User: A tryptophan, with histidines nearby, marks the site this antibody Fv faces on a bacterial ChrR-like cupin domain-containing protein.

Target: MLDEAVNCNSMEWQEAGEPYYRGTQIKILREDKDGRSVILKLPKGFRMEGHTHIHNEQHFILKGQYEMNGQVFSQGTYQLIHTDMTHGPFTSETGAEVLIIWQKS

Starting Fv: VH: QVQLVQSGAEVKKPGASVKVSCKASGYTLTFGLINWMRQAPGQGLEWMGWIIIFNRKTTYADKFQGRVTFTLDTSISTAYMELSRLRSDDTAVYYCARSAPDMIELEYWGQGTLVTVSS VL: DVVMTQSPLSLPVTLGQPASISCRSSQSLLHSDGHTYLHWYLQKPGQSPQLLIYLASKRKSGVPDRFSGSGSGTDFTLKISRVEAEDVGVYYCMQDLTDPYTFGQGTKLEIK

The predicted pose of the binder on its target:
Amino acid sequence: MLDEAVNCNSMEWQEAGEPYYRGTQIKILREDKDGRSVILKLPKGFRMEGHTHIHNEQHFILKGQYEMNGQVFSQGTYQLIHTDMTHGPFTSETGAEVLIIWQKS
Amino acid sequence: QVQLVQSGAEVKKPGASVKVSCKASGYTLTFGLINWMRQAPGQGLEWMGWIIIFNRKTTYADKFQGRVTFTLDTSISTAYMELSRLRSDDTAVYYCARSAPDMIELEYWGQGTLVTVSS
Amino acid sequence: DVVMTQSPLSLPVTLGQPASISCRSSQSLLHSDGHTYLHWYLQKPGQSPQLLIYLASKRKSGVPDRFSGSGSGTDFTLKISRVEAEDVGVYYCMQDLTDPYTFGQGTKLEIK
């Protein structure tokens, strides 16, 4: 299996769809049966209700910021979101671009 | 929140093909997997395979390899299963099911499509 | 292929009484991620299957707490603490640890 590389700047944004807030856009870097790597573009006024994940997620904020549990996370922040806990709600007043990675370990 | 609406029942003759549709009602299909299953009358459930929405990569169960094709039309949020060279033992209810983003692969099921193969 | 074996295949139960369904897999369903990839579905008469229990013991949102799942490795149990009329149907265990995904034969629960 060869290593894979994609340049997200050569990709077009597409609508993310449910369960994401309307106007959320996505670039899919990788998806297979066991995992997904994406960039989400959160619109101004983004909100997402809290929910439980069954896999850990890694977030890296590429641009802008979002808020969770009263705390603001801005560009350059890495966040490991642990499984089996309810997280959120997530909001972004000004919008953000976030790298999100999960994989079945 | 996720609804899958399948096409109506079909009656086919042996040797024909059938194409079953599975429409995601109320949202865009952008990522995730669509699985297909069938259930012969009075019998249990049988997995036929899946398609990855993002890249159209498919996996077919060995039993159906060479006779089944999964496709997508994302412009109308619809997945398709086509089964060719039909035999009487292909008579079954066919189901699509979608994984949620959180990896519960068969969480949401369509209502089923009865395909009857008879001469 | 992983063989999923359910018992009993027919389960008449008096309304209000407990019910228990066994599922056995031919291989361990424990993944290195710590999860056990065993799920329980109910197919009510005339309906498509619906998820009840995922990852052996986790109840899907909206499923009554009278349903519980337990077990590990190759031996699994679905329990209903007090059977209600709406619980009638066929129960399936299913594994999605490895391809092909496989289902048990089903357990038909009826009120006697």

How should I read each round of mutations?

Advisor: Structures and outcomes alike are computed, with binding changes reflecting how a model judges each variant's interface. Each round is compared with the baseline, the best design so far. Numbering is sequential along each chain. Binder residues carry VH or VL, and all others belong to the target.

User: The first round is VH T30Y + VH N55D. In CDR-H1, VH Thr30 rests on Gln14 and hydrogen-bonds to the Ala16 backbone. In CDR-H2, VH Asn55 grazes Glu31. Is this an upgrade or a downgrade?

Advisor: A predicted downgrade. VH Tyr30 hydrogen-bonds to Gln14 instead, and VH Asp55 has no lasting partner. The lost backbone bond or the added charge near Glu31 could be responsible.

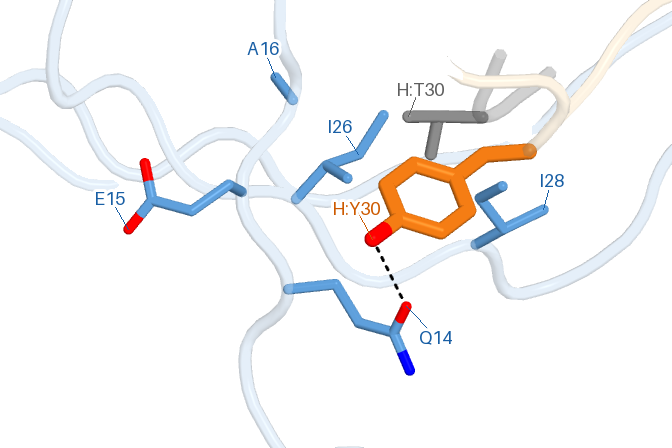
VH T30Y near Gln14 and Ala16, with the old side chain gray, the new one orange and target residues blue. These views use one predicted model apiece and draw its polar contacts as dashes; a bond that most other predictions lack is treated as absent in the text.

User: In CDR-H3, VH Pro101 lies against Pro19, and in CDR-L2, VL Lys58 forms a salt bridge with Asp84. Does VH P101Q + VL K58R outperform the baseline?

Advisor: Yes, it is predicted to, and both mutations carry forward. VH Gln101 makes no stable contact, while VL Arg58 keeps the bridge. Arginine's broad charged group may suit Asp84 better, but neither mutation is isolated.

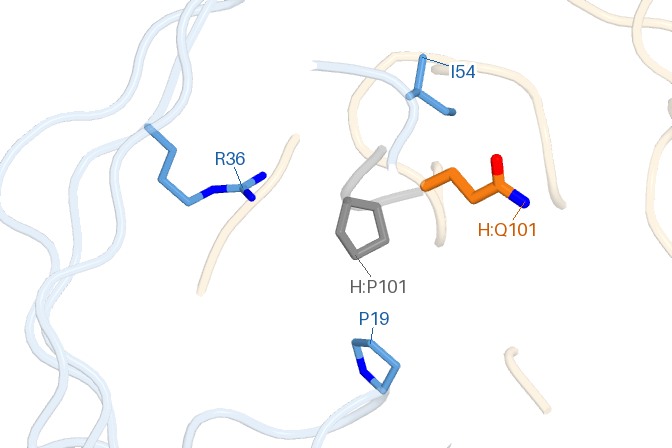
VH P101Q with Pro19, Arg36 and Ile54.

User: In CDR-H2, VH Ile52 meets Glu31 and Asp32, and in CDR-L3, VL Tyr101 brushes Lys33. Does VH I52L + VL Y101R reduce affinity?

Advisor: No, predicted affinity seems steady, and the baseline stays. VH Leu52 keeps both partners, while VL Arg101 finds none. A conservative swap and the loss of a marginal contact plausibly cost little.

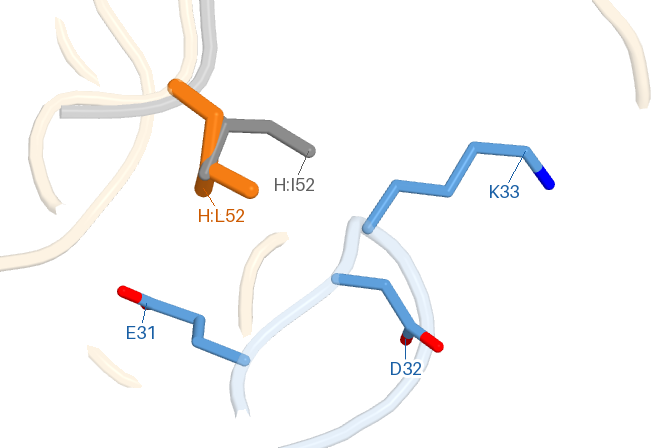
VH I52L with Glu31, Asp32 and Lys33.

User: VH I52T + VL H35N + VL R58K alters that isoleucine, the Asp84 partner, and a CDR-L1 histidine hydrogen-bonded to the Ile54 backbone. Upgrade or downgrade?

Advisor: A large predicted downgrade. The Fv cannot be placed reliably, so no contacts explain it. Smaller side chains might weaken two separate patches at once.

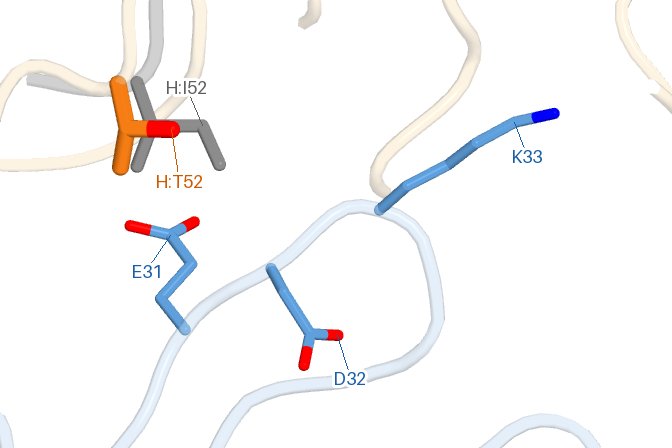
VH I52T with Glu31, Asp32 and Lys33.

User: In CDR-H1, VH Phe31 nestles among Tyr20, Ile26 and Arg36. In CDR-H2, VH Trp50 leans on Lys33, while VL Arg58 pairs with Asp84. Does VH F31Y + VH W50Q + VL R58N outperform the baseline?

Advisor: No, it is predicted to underperform. VH Tyr31 trades Tyr20 for Ile28, VH Gln50 hardly reaches Lys33, and the Asp84 bridge disappears. A new bridge from VL Asp99 to Lys33 apparently cannot compensate.

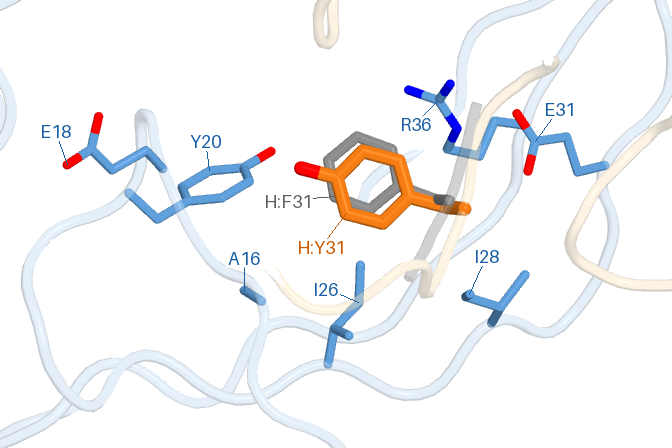
VH F31Y with Tyr20, Ile26, Ile28 and Arg36.

User: In CDR-H3, VH Asp102 forms a salt bridge with Arg36, and both touches and hydrogen-bonds to the target's Trp102. Does VH D102W reduce affinity?

Advisor: Yes, modelled affinity seems to decrease. The new ring lies against Met48, His51 and His53, which probably fails to repay the lost polar bonds.

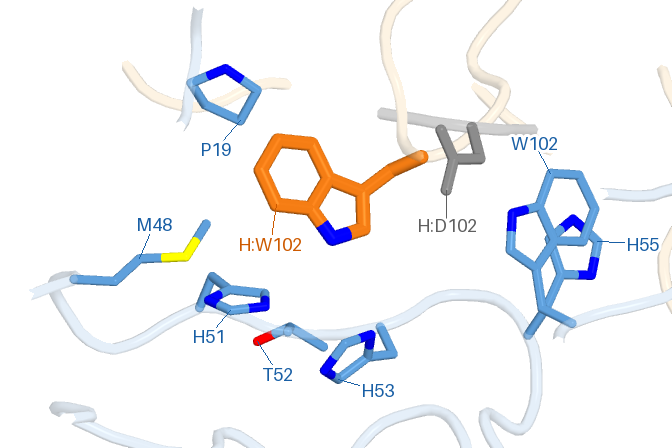
VH D102W with the target's Met48, His51, His53 and Trp102.

User: VH Thr30 now touches Gln14 and bonds to the Glu15 backbone, while VL Leu97 in CDR-L3 has no regular partner. Is VH T30K + VL L97S an upgrade or a downgrade?

Advisor: A computed downgrade. VH Lys30 only skims the surface, and VH Tyr27 loses Glu18. A long, flexible lysine may replace threonine's short-range bond poorly, though the VL mutation could contribute.

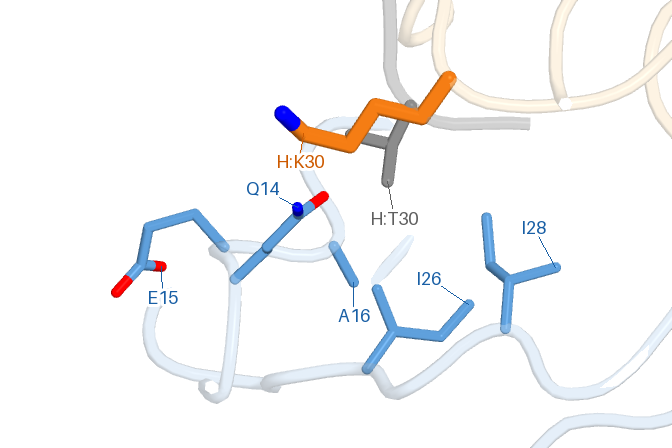
VH T30K with Gln14, Glu15 and Ala16.

User: VH F31K + VL Y101L replaces the ring among Tyr20, Ile26 and Arg36, and the one brushing Lys33. Does it outperform the baseline?

Advisor: No, it is predicted to underperform badly, with no dependable binding arrangement. Lysine may be unwelcome in a hydrophobic patch beside positive Arg36, but its effect is not isolated.

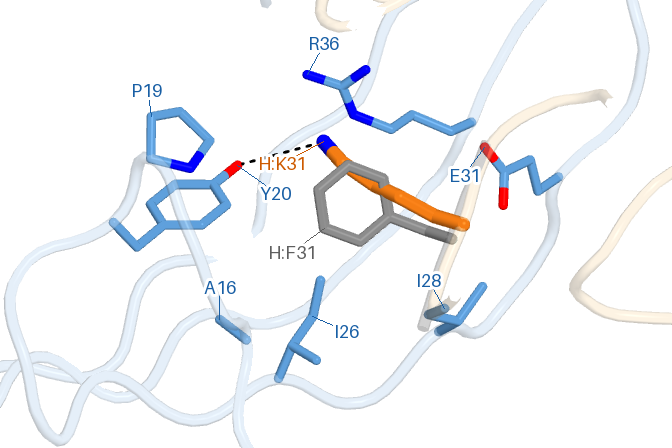
VH F31K with Tyr20, Ile26 and Arg36.

User: VL R58G changes only the residue paired with Asp84. Does it reduce affinity?

Advisor: Yes, predicted affinity seems to fall. VL Gly58 loses the contact, and although VH Thr30 gains a bond to the Ala16 backbone, the result suggests that the salt bridge is useful.

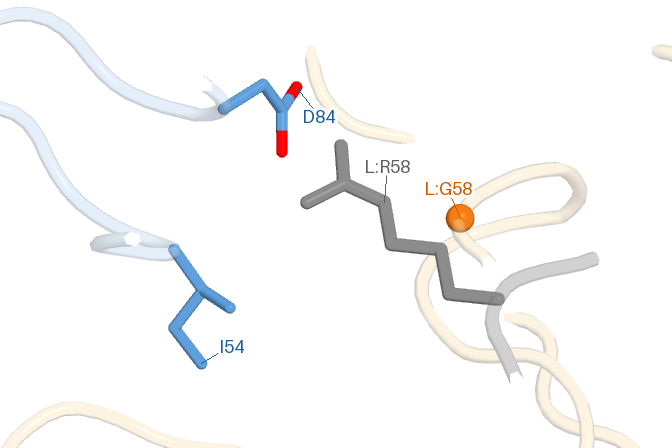
VL R58G with Ile54 and Asp84.

User: In CDR-L1, VL Tyr37 lies against Lys104. Is VL Y37K an upgrade or a downgrade?

Advisor: A predicted downgrade. VL Lys37 puts a positive charge near Lys104, and VL Ser32 loses its bond to the Ser105 backbone. Repulsion probably replaces favorable packing.

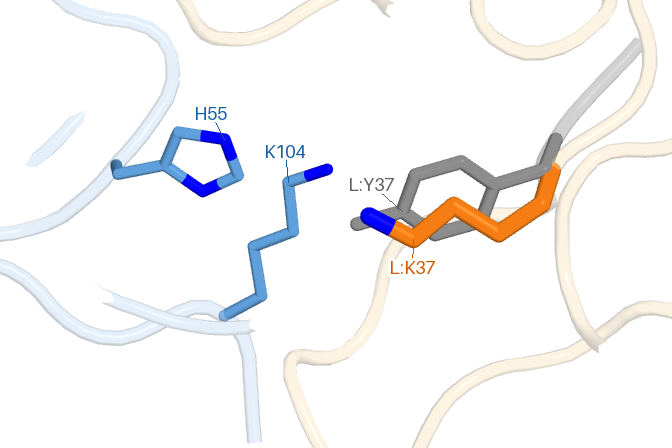
VL Y37K with His55 and Lys104.

User: VH T30S + VH D102H + VL R58Y changes the residues bonded to the Glu15 backbone, Arg36 and Asp84, respectively. Does it outperform the baseline?

Advisor: No, it underperforms in the prediction. All three replacements make only glancing contacts: VH Ser30 around Gln14, VH His102 with His55, and VL Tyr58 with Asp84. Any of the lost polar bonds could matter.

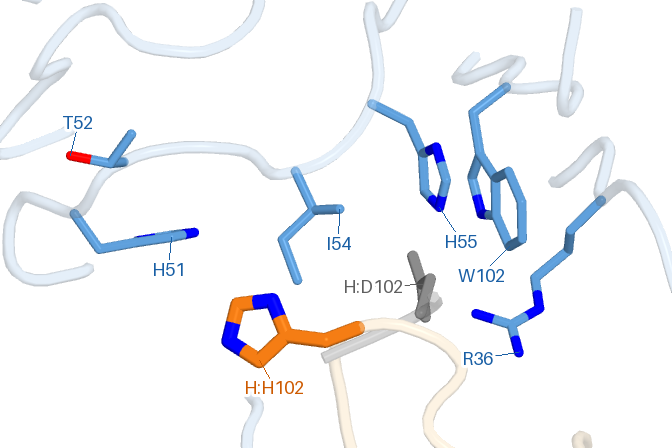
VH D102H with the target's Arg36, His55 and Trp102.

User: In CDR-H1, VH Gly32 hydrogen-bonds through its backbone to Glu31. Does VH G32A reduce affinity?

Advisor: Yes, expected affinity drops sharply. The modelled complex is too uncertain to show why. Glycine may allow a backbone shape or close approach that a side chain disturbs.

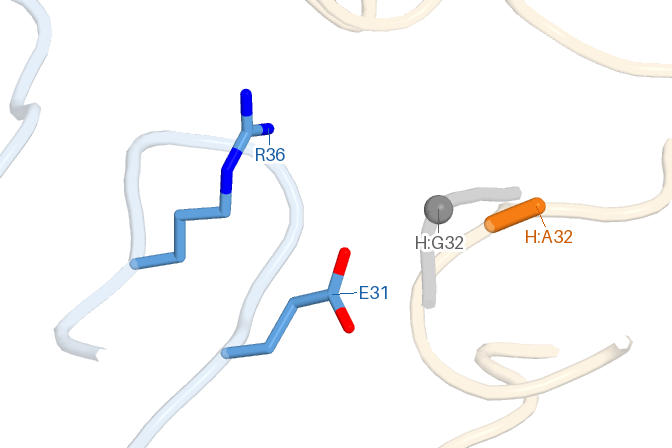
VH G32A with Glu31 and Arg36.

User: VH D102R reverses the charge facing the target's Arg36 and Trp102. Upgrade or downgrade?

Advisor: A predicted downgrade. VH Arg102 settles on no partner, and VH Phe54 loses Glu31. A long, positive side chain probably fits poorly beside Arg36.

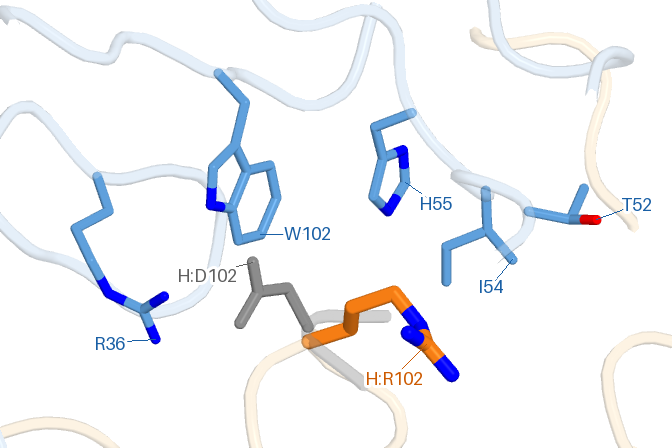
VH D102R with the target's Arg36, His55 and Trp102.

User: VH F31P puts proline where phenylalanine meets Tyr20, Ile26 and Arg36. Does it outperform the baseline?

Advisor: No, its predicted binding is far worse, and no trustworthy placement emerges. Proline may both sacrifice packing and distort the backbone next to VH Gly32.

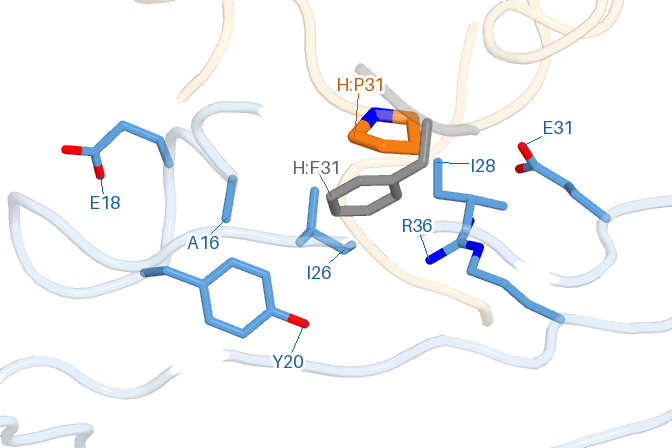
VH F31P with Tyr20, Ile26 and Arg36.

User: VH F31I + VH Q101P + VH D102N changes that same phenylalanine, an unengaged glutamine, and the aspartate bridging to Arg36. Does it reduce affinity?

Advisor: No, predicted affinity seems to increase, and all three join the baseline. VH Ile31 contacts Ile26, Ile28, Glu31 and Arg36, while the restored VH Pro101 meets Pro19 and Tyr20. VH Asn102 sits against the target's His53, His55 and Trp102, hydrogen-bonding to Glu57 and the backbones of Ile54 and His55.

An amide both donates and accepts hydrogen bonds, which may suit this pocket, while isoleucine keeps its own position hydrophobic. Credit belongs to the combination.

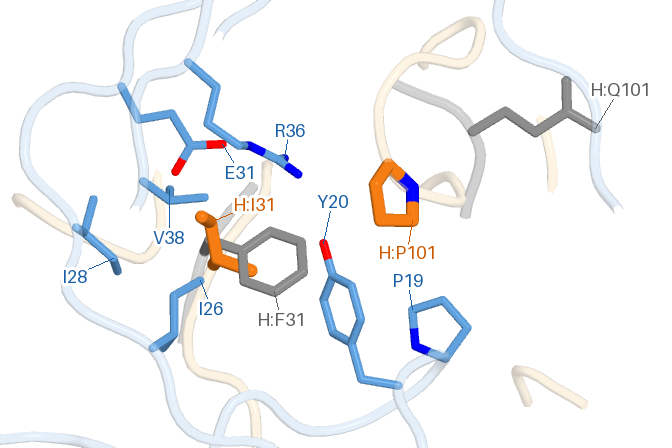
VH F31I + VH Q101P with Pro19, Tyr20, Ile26, Ile28 and Arg36.

User: VH Thr30 bonds to the Glu15 backbone, VH Gly32 bonds to Glu31, and VH Phe54 in CDR-H2 touches Ile28. Is VH T30I + VH G32T + VH F54I an upgrade or a downgrade?

Advisor: A computed downgrade. VH Ile30 still meets Gln14, and VH Ile54 touches Ile28 and Glu31, but VH Thr32 only grazes Glu31. Both hydrogen bonds vanish, a likely cause. The setback is milder than alanine's on the earlier baseline, so size alone seems not to explain the behavior of VH position 32.

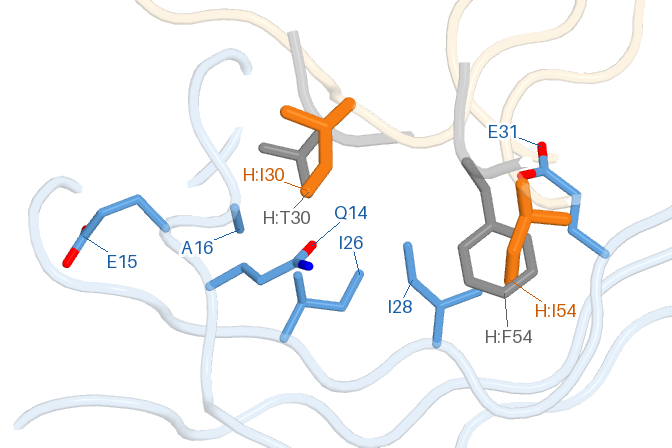
VH T30I + VH F54I with Gln14, Glu15, Ile28 and Glu31.

User: In CDR-H3, VH Ala100 has no persistent target contact. Does VH A100I outperform the baseline?

Advisor: Yes, it is predicted to, and it is kept. VH Ile100 reaches Pro19, while VH Pro101 leaves Pro19 and Tyr20. VH Ile31 picks up Tyr20, VH Val2 meets Glu18, and the VH Thr30 bond moves to the Ala16 backbone. The larger hydrophobic side chain probably fills space beside Pro19 and resettles that target loop.

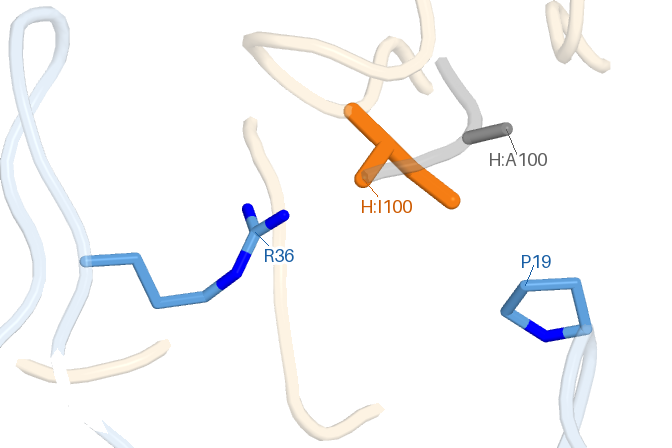
VH A100I with Pro19 and Arg36, the old binder laid onto the new pose.

User: Which design is best overall?

Advisor: The one carrying VH F31I + VH A100I + VH D102N + VL K58R. Its predicted binding is far better than the starting Fv's, and its interface is modelled with confidence.

Final Fv: VH: QVQLVQSGAEVKKPGASVKVSCKASGYTLTIGLINWMRQAPGQGLEWMGWIIIFNRKTTYADKFQGRVTFTLDTSISTAYMELSRLRSDDTAVYYCARSIPNMIELEYWGQGTLVTVSS VL: DVVMTQSPLSLPVTLGQPASISCRSSQSLLHSDGHTYLHWYLQKPGQSPQLLIYLASRRKSGVPDRFSGSGSGTDFTLKISRVEAEDVGVYYCMQDLTDPYTFGQGTKLEIK

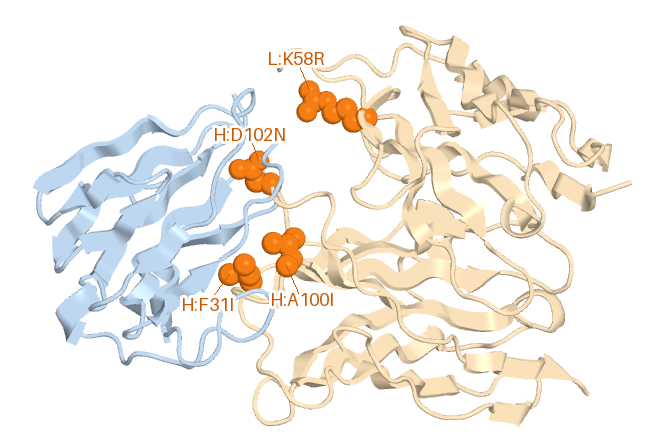
The whole final complex, with the target pale blue, the binder pale orange and side chains that differ from the start as orange spheres.

User: What does this target want from a binder?

Advisor: The predictions favor hydrophobic packing combined with hydrogen bonds involving backbone atoms. In CDR-H1, that means VH Thr30 bonding to the Ala16 backbone, a hydrophobic VH Ile31 against Tyr20, Ile28 and Arg36, and VH Gly32 beside Glu31. In CDR-H3, they favor VH Ile100 on Pro19, followed by VH Pro101 and a compact, polar VH Asn102 against the target's His53, His55 and Trp102. Of the gains, only VH A100I is isolated.

Around that core, VH Trp50, VH Ile52 and VH Phe54 provide nonpolar surface for Lys33, Asp32 and Ile28. VL His35 and VL Leu55 hold Ile54, and VL His31 meets Lys104. Single mutations also support keeping VL Tyr37 and VL Arg58, although neither is among the final model's steady contacts.

The predictions argue against replacing VH Gly32, putting proline or probably lysine at VH position 31, using bulky side chains at VH position 102, and bringing positive charge up to Arg36 or Lys104.